# Fitting a nanobody to the strands of a YwpF-like protein

A glutamate sat among hydrophobic side chains on the strands of the target, a YwpF-like protein from Bacillaceae, and the starting nanobody's CDR2 backbone hydrogen-bonded to it. All the structures here were predicted and all binding outcomes inferred from them, with nothing measured.

Target: MKTFKLISLEVLEKYGDELQSKEIDLFDGLIIDREVDSKRWLIECYIPKKNMEFFKEKKSKNQEIVVQVRITKQTNPKATIVAMVRDVNEIEEHMNVILMGNMVNREREQVEKMLQELIEAGYQGESLLNKFKSKNQESFF

Starting nanobody: QLQLVESGGGLVQAGGSMRLSCAASRNIDLYVLGWHRQAPGKQRELVAKILFIPPYYADSVKGRFTISRDNTKNTVYLQMNSLKVEDTAVYYCAAFDLDDDIDYWGQGTQVTVSS

Co-folded model of the target and the binder:
Amino acid sequence: MKTFKLISLEVLEKYGDELQSKEIDLFDGLIIDREVDSKRWLIECYIPKKNMEFFKEKKSKNQEIVVQVRITKQTNPKATIVAMVRDVNEIEEHMNVILMGNMVNREREQVEKMLQELIEAGYQGESLLNKFKSKNQESFF
Amino acid sequence: QLQLVESGGGLVQAGGSMRLSCAASRNIDLYVLGWHRQAPGKQRELVAKILFIPPYYADSVKGRFTISRDNTKNTVYLQMNSLKVEDTAVYYCAAFDLDDDIDYWGQGTQVTVSS
Repeated sequence: MKTFKLISLEVLEKYGDELQSKEIDLFDGLIIDREVDSKRWLIECYIPKKNMEFFKEKKSKNQEIVVQVRITKQTNPKATIVAMVRDVNEIEEHMNVILMGNMVNREREQVEKMLQELIEAGYQGESLLNKFKSKNQESFF
Repeated sequence: QLQLVESGGGLVQAGGSMRLSCAASRNIDLYVLGWHRQAPGKQRELVAKILFIPPYYADSVKGRFTISRDNTKNTVYLQMNSLKVEDTAVYYCAAFDLDDDIDYWGQGTQVTVSS
């Protein structure tokens, strides 16, 4: 396996009829290439406690999220991962969260455009991500 | 299936130190590893937890306990310093499988801190 520094983390969410990107403050973070066929990428991050309800809800409902990450260097382009929340722990004023998923072989802007187009076509929630995945089935790694 | 076996527990005076070990039956590289404890009449509580970035510690043990892992030996440790009578409990090693949401537990080891 290969371990990398997680530089930034954003979550893409539908808000009304628009896709919004919410940047999550990182106190610490790692991203790991597990070098396996499925759920290849693992993200561990230490973040503000205010994010607790969002991640707990996604975990309890087994809902995937779309995250965009910057890896190793601030100057690297953002990569997109469709991930499941695997673990969530409250730690005083902070929290730990573990995500696992697959990386999309698409540039950030292309992913955002595709998701926005699906939202405009009426997809939401689980159906949005299922449709997005079906349109990108051969692009995940 | 993953098997976990704790060792190193016993009797220790308050202010003393003790190191618990947990041997895993196979590779633990991608397990979230932890120590829990259950004092008499209390619910089991998480003491420490580790994957890769700085470990979680319960407030009651922060600064006194250190969790570590040696993946080459498939072993997780809990170094317990400045022990208090309140630390008396059965300590359980735990591993969480991130692929299938299955928790694995050891049988526990007794730690008794005398005043």

That glutamate was target Glu44, with numbering running sequentially along each chain rather than by an antibody scheme. Each trial edited the best design so far, the incumbent.

## CDR2 and its neighbours around target Glu44

Trial 1 changed binder Phe52 to Arg, replacing a ring that lay against target Met1, Leu30 and Ile32. The variant was predicted to bind less tightly than the incumbent. Arg52 kept target Leu30 and the backbone hydrogen bond to Glu44, but lost the other two contacts, which may explain the drop.

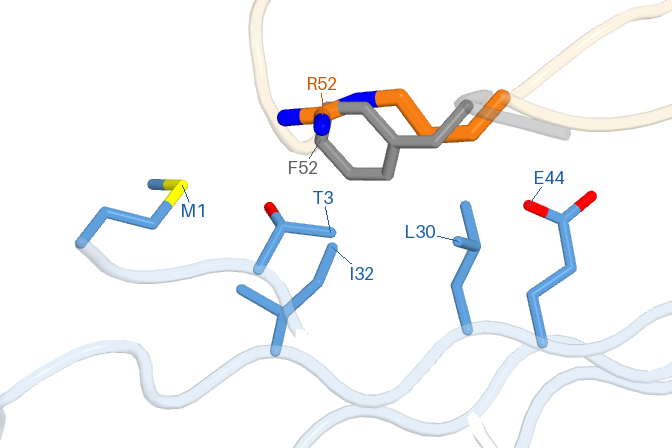
Phe52 to Arg near target Met1, Leu30, Ile32 and Glu44, with the old side chain gray, the new one orange and target residues blue. In every panel, a dashed line is a polar contact in that particular model; the text counts only contacts that most of the models share.

Trial 2 combined binder Leu30 to His, Lys49 to Ile, Leu51 to Asp and Asp99 to Gly. Leu30 had touched target Met1 and Arg34, and Leu51 target Glu44 and Ile98, while Lys49 and Asp99 formed salt bridges with target Asp87 and Arg34 respectively. The set was flagged as probably looser than the incumbent, and could not be placed reliably. Removing salt bridges and putting an acid beside Glu44 were both plausible causes.

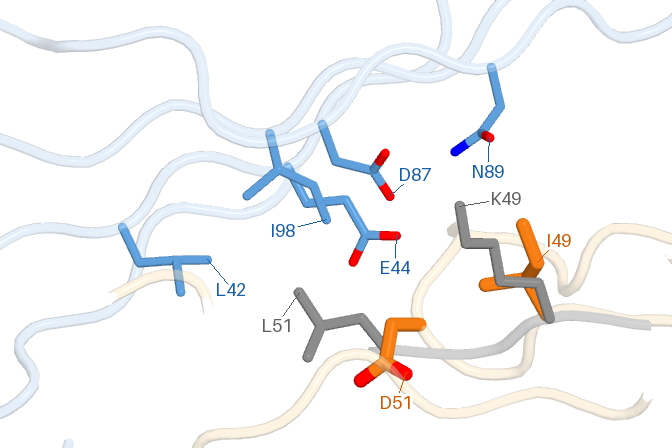
Lys49 to Ile and Leu51 to Asp, laid onto the earlier pose, near target Glu44, Asp87, Asn89 and Ile98.

Trial 3 took binder Ile53 to His, where the isoleucine had nestled against target Asp28, Leu30, Glu44, Cys45 and Tyr46. With this edit, the complex was expected to form far less readily. No dependable binding arrangement emerged, perhaps because a rigid polar ring fitted that patch poorly. The starting design remained the incumbent.

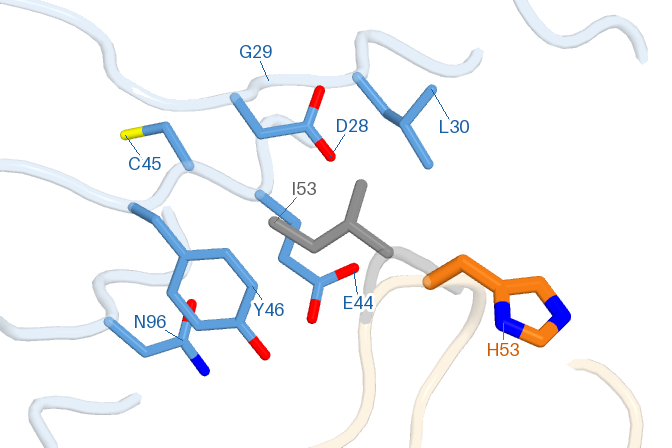
Ile53 to His beside target Asp28, Leu30, Glu44, Cys45 and Tyr46.

Trial 4 changed the same Ile53 to Leu, along with Phe96 to Arg and Asp101 to Glu in CDR3. Phe96 had grazed target Arg86, and Asp101 had formed a salt bridge with it. These edits were expected to raise affinity, and all were carried forward.

Leu53 traded target Tyr46 for Gly29. Glu101 lay against target Arg86 and bridged to both it and Lys59, probably thanks to its longer reach. The gain came even though Arg96 sat near the like-charged Lys59 and binder Leu98 lost target Met100, and no single edit could be credited.

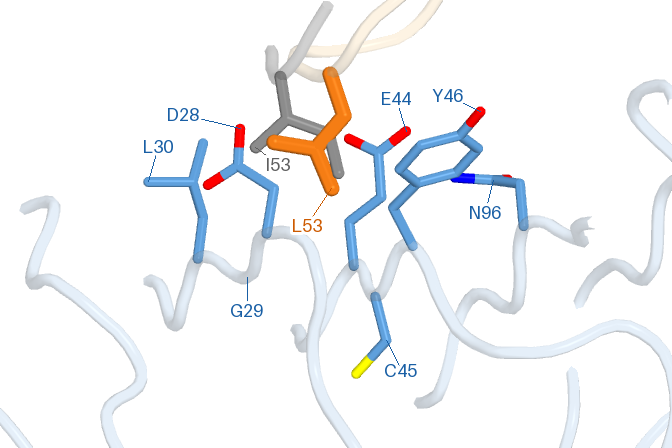
Ile53 to Leu beside target Asp28, Gly29, Leu30, Glu44 and Tyr46.

Trial 5 paired binder Leu51 to Arg with Phe52 to Ile. The leucine had covered target Glu44 and Ile98, and the phenylalanine target Met1, Leu30 and Ile32. This pair hurt predicted binding badly and was dropped. Arg51 made a salt bridge with Glu44 but left Ile98, and Ile52 held no lasting contact. The new charge pair apparently could not repay the lost packing and backbone hydrogen bond.

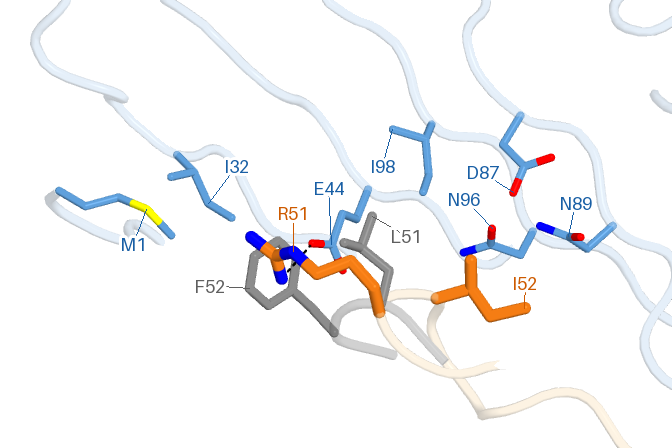
Phe52 to Ile and Leu51 to Arg, with the old binder laid onto the new pose, near target Ile32, Glu44 and Ile98.

## The loops around target Ile98, Arg34 and Arg86

Trial 6 made binder Leu30 to Gly, Val32 to Ile, Leu51 to Phe and Asp99 to Glu. Leu30 had rested on target Met1 and Arg34, Val32 had only brushed target Asp87 and Ile98, Leu51 had met target Glu44 and Ile98, and Asp99 had paired with Arg34. The result was a predicted improvement and became the incumbent.

Binder Ile32 now packed against Asp87 and Ile98, and Phe51 added target Ile32 and Leu42. Glu99 kept the salt bridge and gained backbone hydrogen bonds to target Lys39 and Arg86, while Gly30 hardly reached Met1. Elsewhere, binder Tyr56 shifted from target Ile91 to Asn89. Fuller hydrophobic coverage and the extra hydrogen bonds could both have contributed.

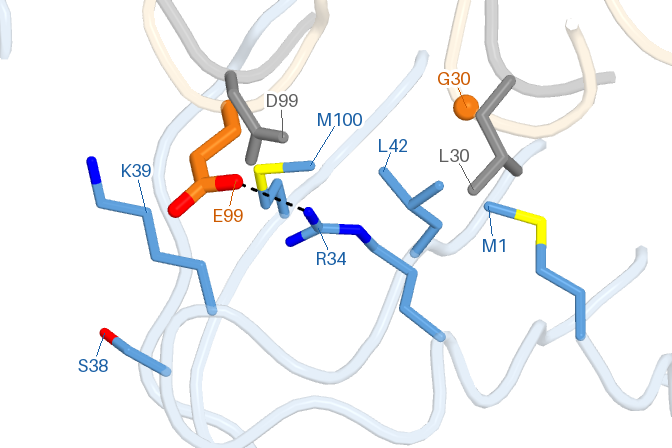
Asp99 to Glu and Leu30 to Gly near target Met1, Arg34 and Lys39.

Trial 7 brought binder Asp29 to Glu, Ile32 to Glu and Tyr56 to Glu. On the target, Asp29 had contacted Met1, the isoleucine Asp87 and Ile98, and the tyrosine Asn89. The modelled complex was much less tightly bound than the incumbent's. Glu29 lost its hold, Glu56 lay against target Tyr46 and Ile91, and Glu32 sat close to Asp87. Exchanging packing for repulsion between two acids was a likely part of the cost.

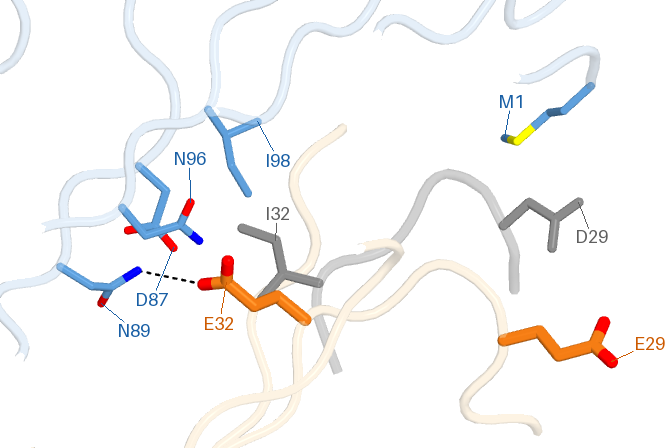
Ile32 to Glu and Asp29 to Glu near target Met1, Asp87 and Ile98.

Trial 8 tried binder Asp29 to Trp, Phe52 to Pro and Leu53 to Asp. Asp29 had touched target Met1, Phe52 target Leu30 and Ile32, and Leu53 target Asp28, Leu30, Glu44 and Cys45. The prediction flagged this variant as probably far looser, with no trustworthy placement. Proline lacks a backbone NH and restricts loop shape, so it may have disrupted the hydrogen bonding to Glu44, though it was not tested alone.

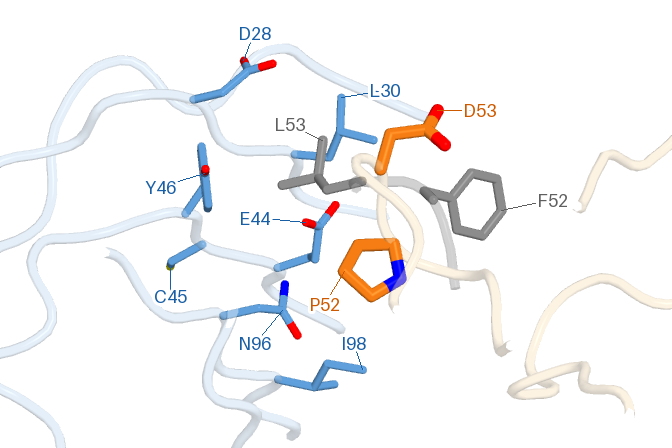
Leu53 to Asp and Phe52 to Pro near target Asp28, Leu30 and Glu44.

Trial 9 changed only binder Leu98 to Asp. The leucine had sat against target Leu42, Arg86 and Ile98, with a backbone hydrogen bond to Arg86. After this edit, the complex was predicted to form much less readily, and its geometry became uncertain. Despite the nearby arginine, this spot seemed to need a hydrophobic side chain, since burying a carboxylate means stripping away its water.

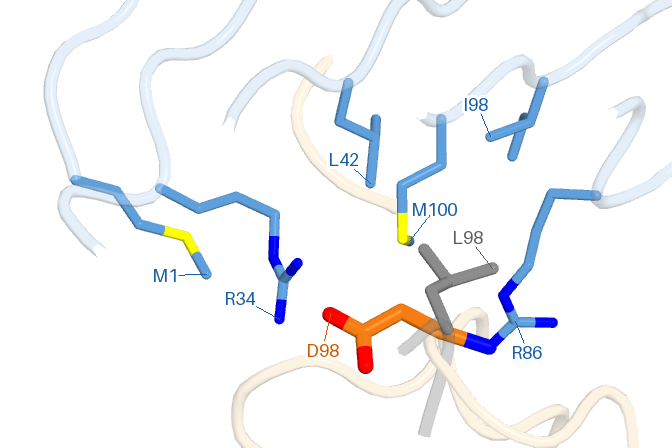
Leu98 to Asp among target Leu42, Arg86, Ile98 and Met100.

Trial 10 combined binder Phe51 to Leu, Asp100 to Thr and Glu101 to Gly. Phe51 had spanned target Ile32, Leu42, Glu44 and Ile98, Asp100 had no regular partner, and Glu101 had bridged to target Arg86. The edits were expected to lower affinity sharply. Leu51 reached only Glu44 and Ile98, while Thr100 and Gly101 merely skimmed Arg86. The smaller footprint, the missing salt bridge or both could have been responsible.

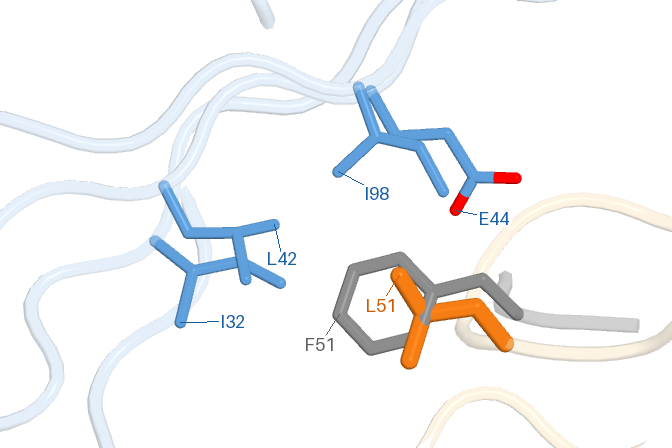
Phe51 to Leu against target Ile32, Leu42, Glu44 and Ile98.

Trial 11 made binder Asp29 to Ala, Phe52 to Ala and Pro55 to Asn. Asp29 had met target Met1, Phe52 had covered target Leu30 and Ile32, and Pro55 had just reached target Ile91. Together they hurt modelled binding severely, so the trial 6 design stayed. Ala52 kept only its backbone hydrogen bond to target Glu44, and Ala29 and Asn55 made little or no contact. Lost packing probably mattered, and removing the proline may also have loosened CDR2.

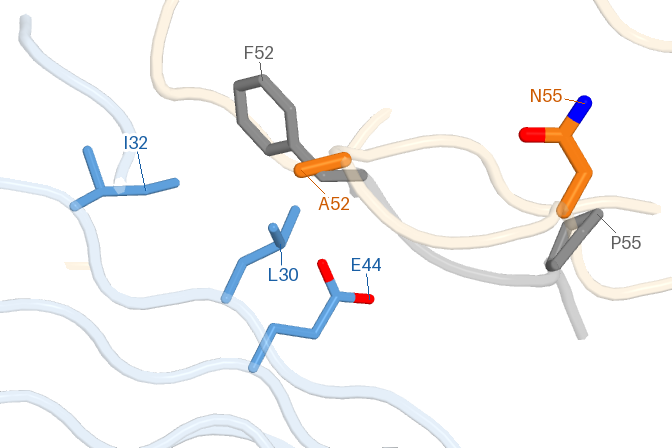
Phe52 to Ala and Pro55 to Asn near target Leu30, Ile32 and Glu44.

## The CDR1 rim and the central packing

Trial 12 took binder Ile28 to Val, at a position with no persistent target contact. This was a computed improvement on the incumbent and was kept. Val28 did not engage the target either. A salt bridge appeared elsewhere, between binder Lys62 and target Glu92, but the local contacts did not explain the gain.

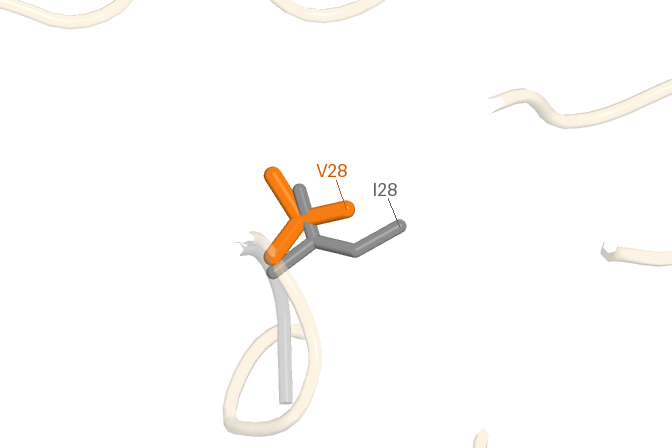
Ile28 to Val, with no target residue close enough to be drawn.

Trial 13 grouped binder Ile32 to Leu, Phe51 to Leu, Leu53 to Ile and Glu101 to Asp. On the target, the first had touched Asp87 and Ile98, the second Ile32, Leu42, Glu44 and Ile98, the third the patch around Cys45, and the fourth Arg86. The variant was predicted to bind far less tightly than the incumbent.

Leu32 and Ile53 largely preserved their contacts, but Leu51 missed target Ile32 and Asp101 lost the salt bridge. Asp101 had made that bridge in the starting design, so the reach required probably depended on its neighbours.

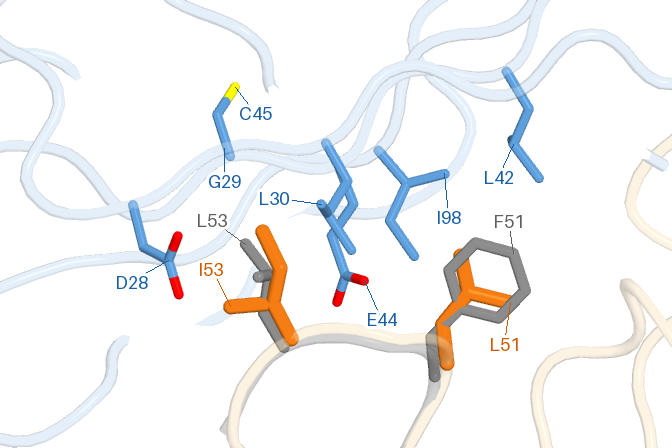
Leu53 to Ile and Phe51 to Leu near target Leu30, Leu42, Glu44 and Ile98.

Trial 14 changed binder Phe52 to Ile alone, where the ring had rested on target Leu30 and Ile32. It was flagged as probably looser than the incumbent. Ile52 retained target Leu30 and the backbone bond to Glu44 but not target Ile32, and the binder's Lys62 bridge disappeared. A short, branched side chain seemed unable to span the patch.

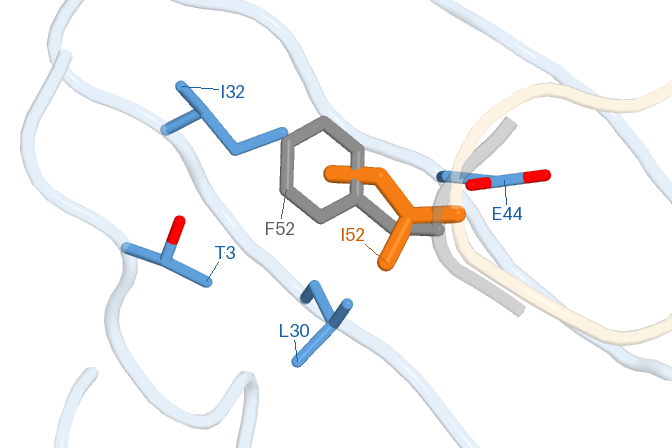
Phe52 to Ile beside target Leu30, Ile32 and Glu44.

Trial 15 paired binder Phe51 to Ala with Glu101 to Ala. The ring had covered target Ile32, Leu42, Glu44 and Ile98, and the acid had paired with target Arg86. With both edits, the complex was expected to form far less readily. Each alanine made only glancing contact. As in trials 10 and 13, shortening both positions looked costly, but their shares could not be separated.

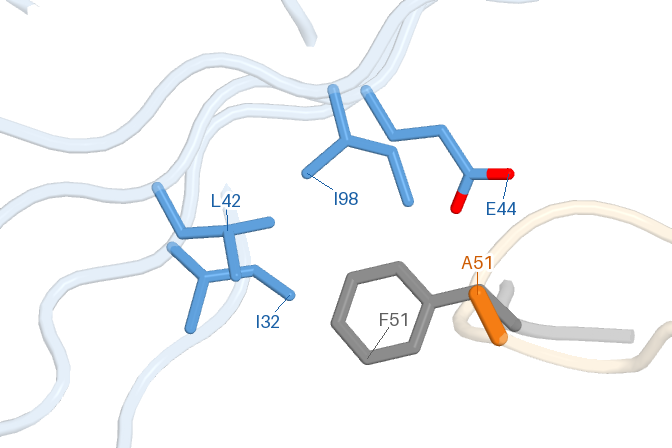
Phe51 to Ala against target Ile32, Leu42, Glu44 and Ile98.

Trial 16 introduced binder Gly30 to Asp, Phe52 to His, Leu53 to Val and Leu98 to Gln. Gly30 had brushed target Met1, Phe52 and Leu53 had shared target Leu30 and Glu44, and Leu98 had met target Leu42, Arg86 and Ile98. These edits were expected to lower affinity greatly, and no clear binding arrangement was found. Polarity at binder position 98 was one suspect, in line with trial 9.

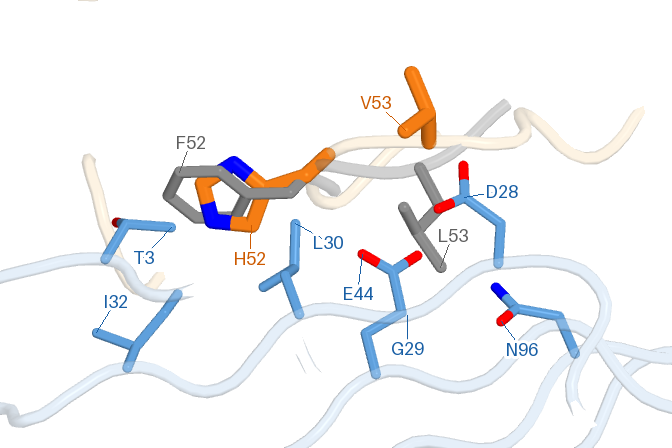
Leu53 to Val and Phe52 to His near target Asp28, Leu30, Ile32 and Glu44.

Trial 17 combined binder Tyr31 to Phe with Phe52 to Arg. Tyr31 had no stable contact, while Phe52 lay on target Leu30 and Ile32. This pair helped predicted binding, and both edits were carried forward.

Phe31 stayed unengaged, and Arg52 kept both packing partners and the backbone bond to target Glu44. In trial 1, arginine had missed target Ile32, so the intervening edits may have positioned its long aliphatic stem better. Still, the unchanged contacts did not explain the gain, and neither edit could claim it alone.

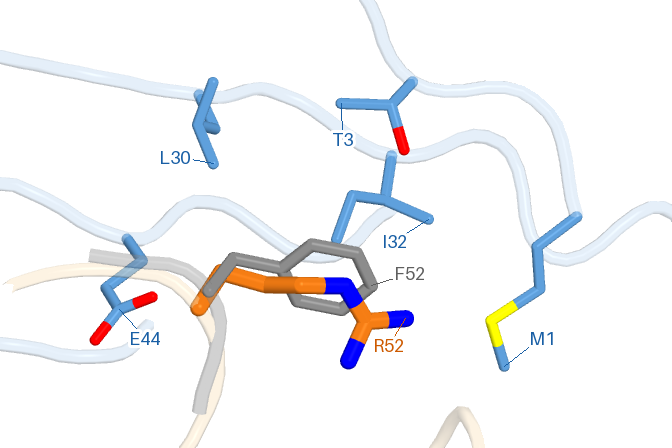
Phe52 to Arg beside target Met1, Leu30, Ile32 and Glu44.

Trial 18 took binder Leu53 to Asp, where the leucine had contacted target Asp28, Leu30, Glu44 and Cys45. The prediction showed essentially no change from the incumbent, so Leu53 stayed. Asp53 kept only the backbone bond to Glu44, but binder Pro54 picked up target Tyr46 and Ile91, which may have compensated. That also cautioned against blaming Asp53 for trial 8.

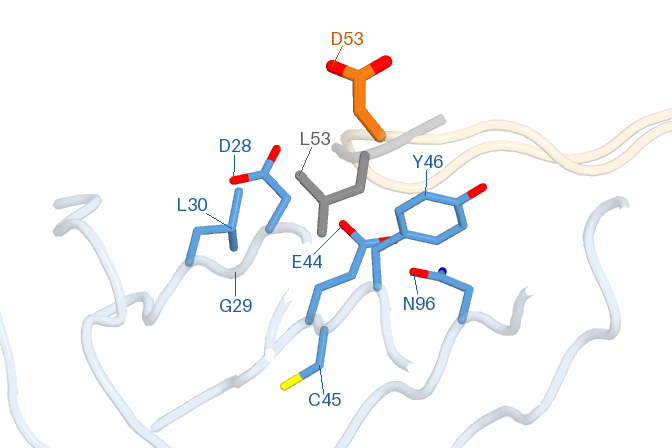
Leu53 to Asp beside target Asp28, Leu30, Glu44, Cys45 and Tyr46.

## The whole interface

The best design came from trial 17. It had a confidently modelled interface and was predicted to bind far better than the start. It carried Ile28 to Val, Leu30 to Gly, Tyr31 to Phe, Val32 to Ile, Leu51 to Phe, Phe52 to Arg, Ile53 to Leu, Phe96 to Arg, Asp99 to Glu and Asp101 to Glu.

Final nanobody: QLQLVESGGGLVQAGGSMRLSCAASRNVDGFILGWHRQAPGKQRELVAKIFRLPPYYADSVKGRFTISRDNTKNTVYLQMNSLKVEDTAVYYCAARDLEDEIDYWGQGTQVTVSS

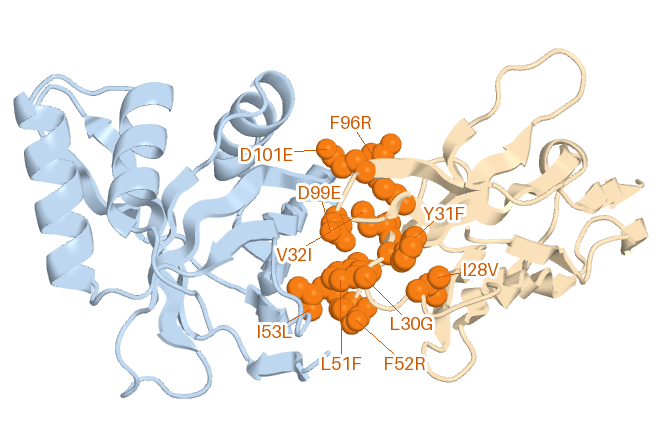
The final complex, with the target pale blue, the binder pale orange and side chains that differ from the start as orange spheres.

The predictions favored a CDR2 backbone hydrogen-bonded to target Glu44 through binder positions 52 and 53, with hydrophobic packing nearby from Phe51, Ile32 and Leu98. Position 52 did best when it spanned target Leu30 and Ile32, which Phe managed and Arg managed only in the later setting. Position 53 accepted Leu or Ile, and even Asp in the final design. Around that core, the favored designs paired binder Lys49 with target Asp87, Glu99 with target Arg34, and Glu101 with target Arg86.

The clearest things to avoid, from single edits, were Asp at binder position 98, His at 53 and Ile at 52. Grouped edits also argued, less directly, against an acid at 32, a charge at 51, Pro or Ala at 52, and shortening 51 and 101 together.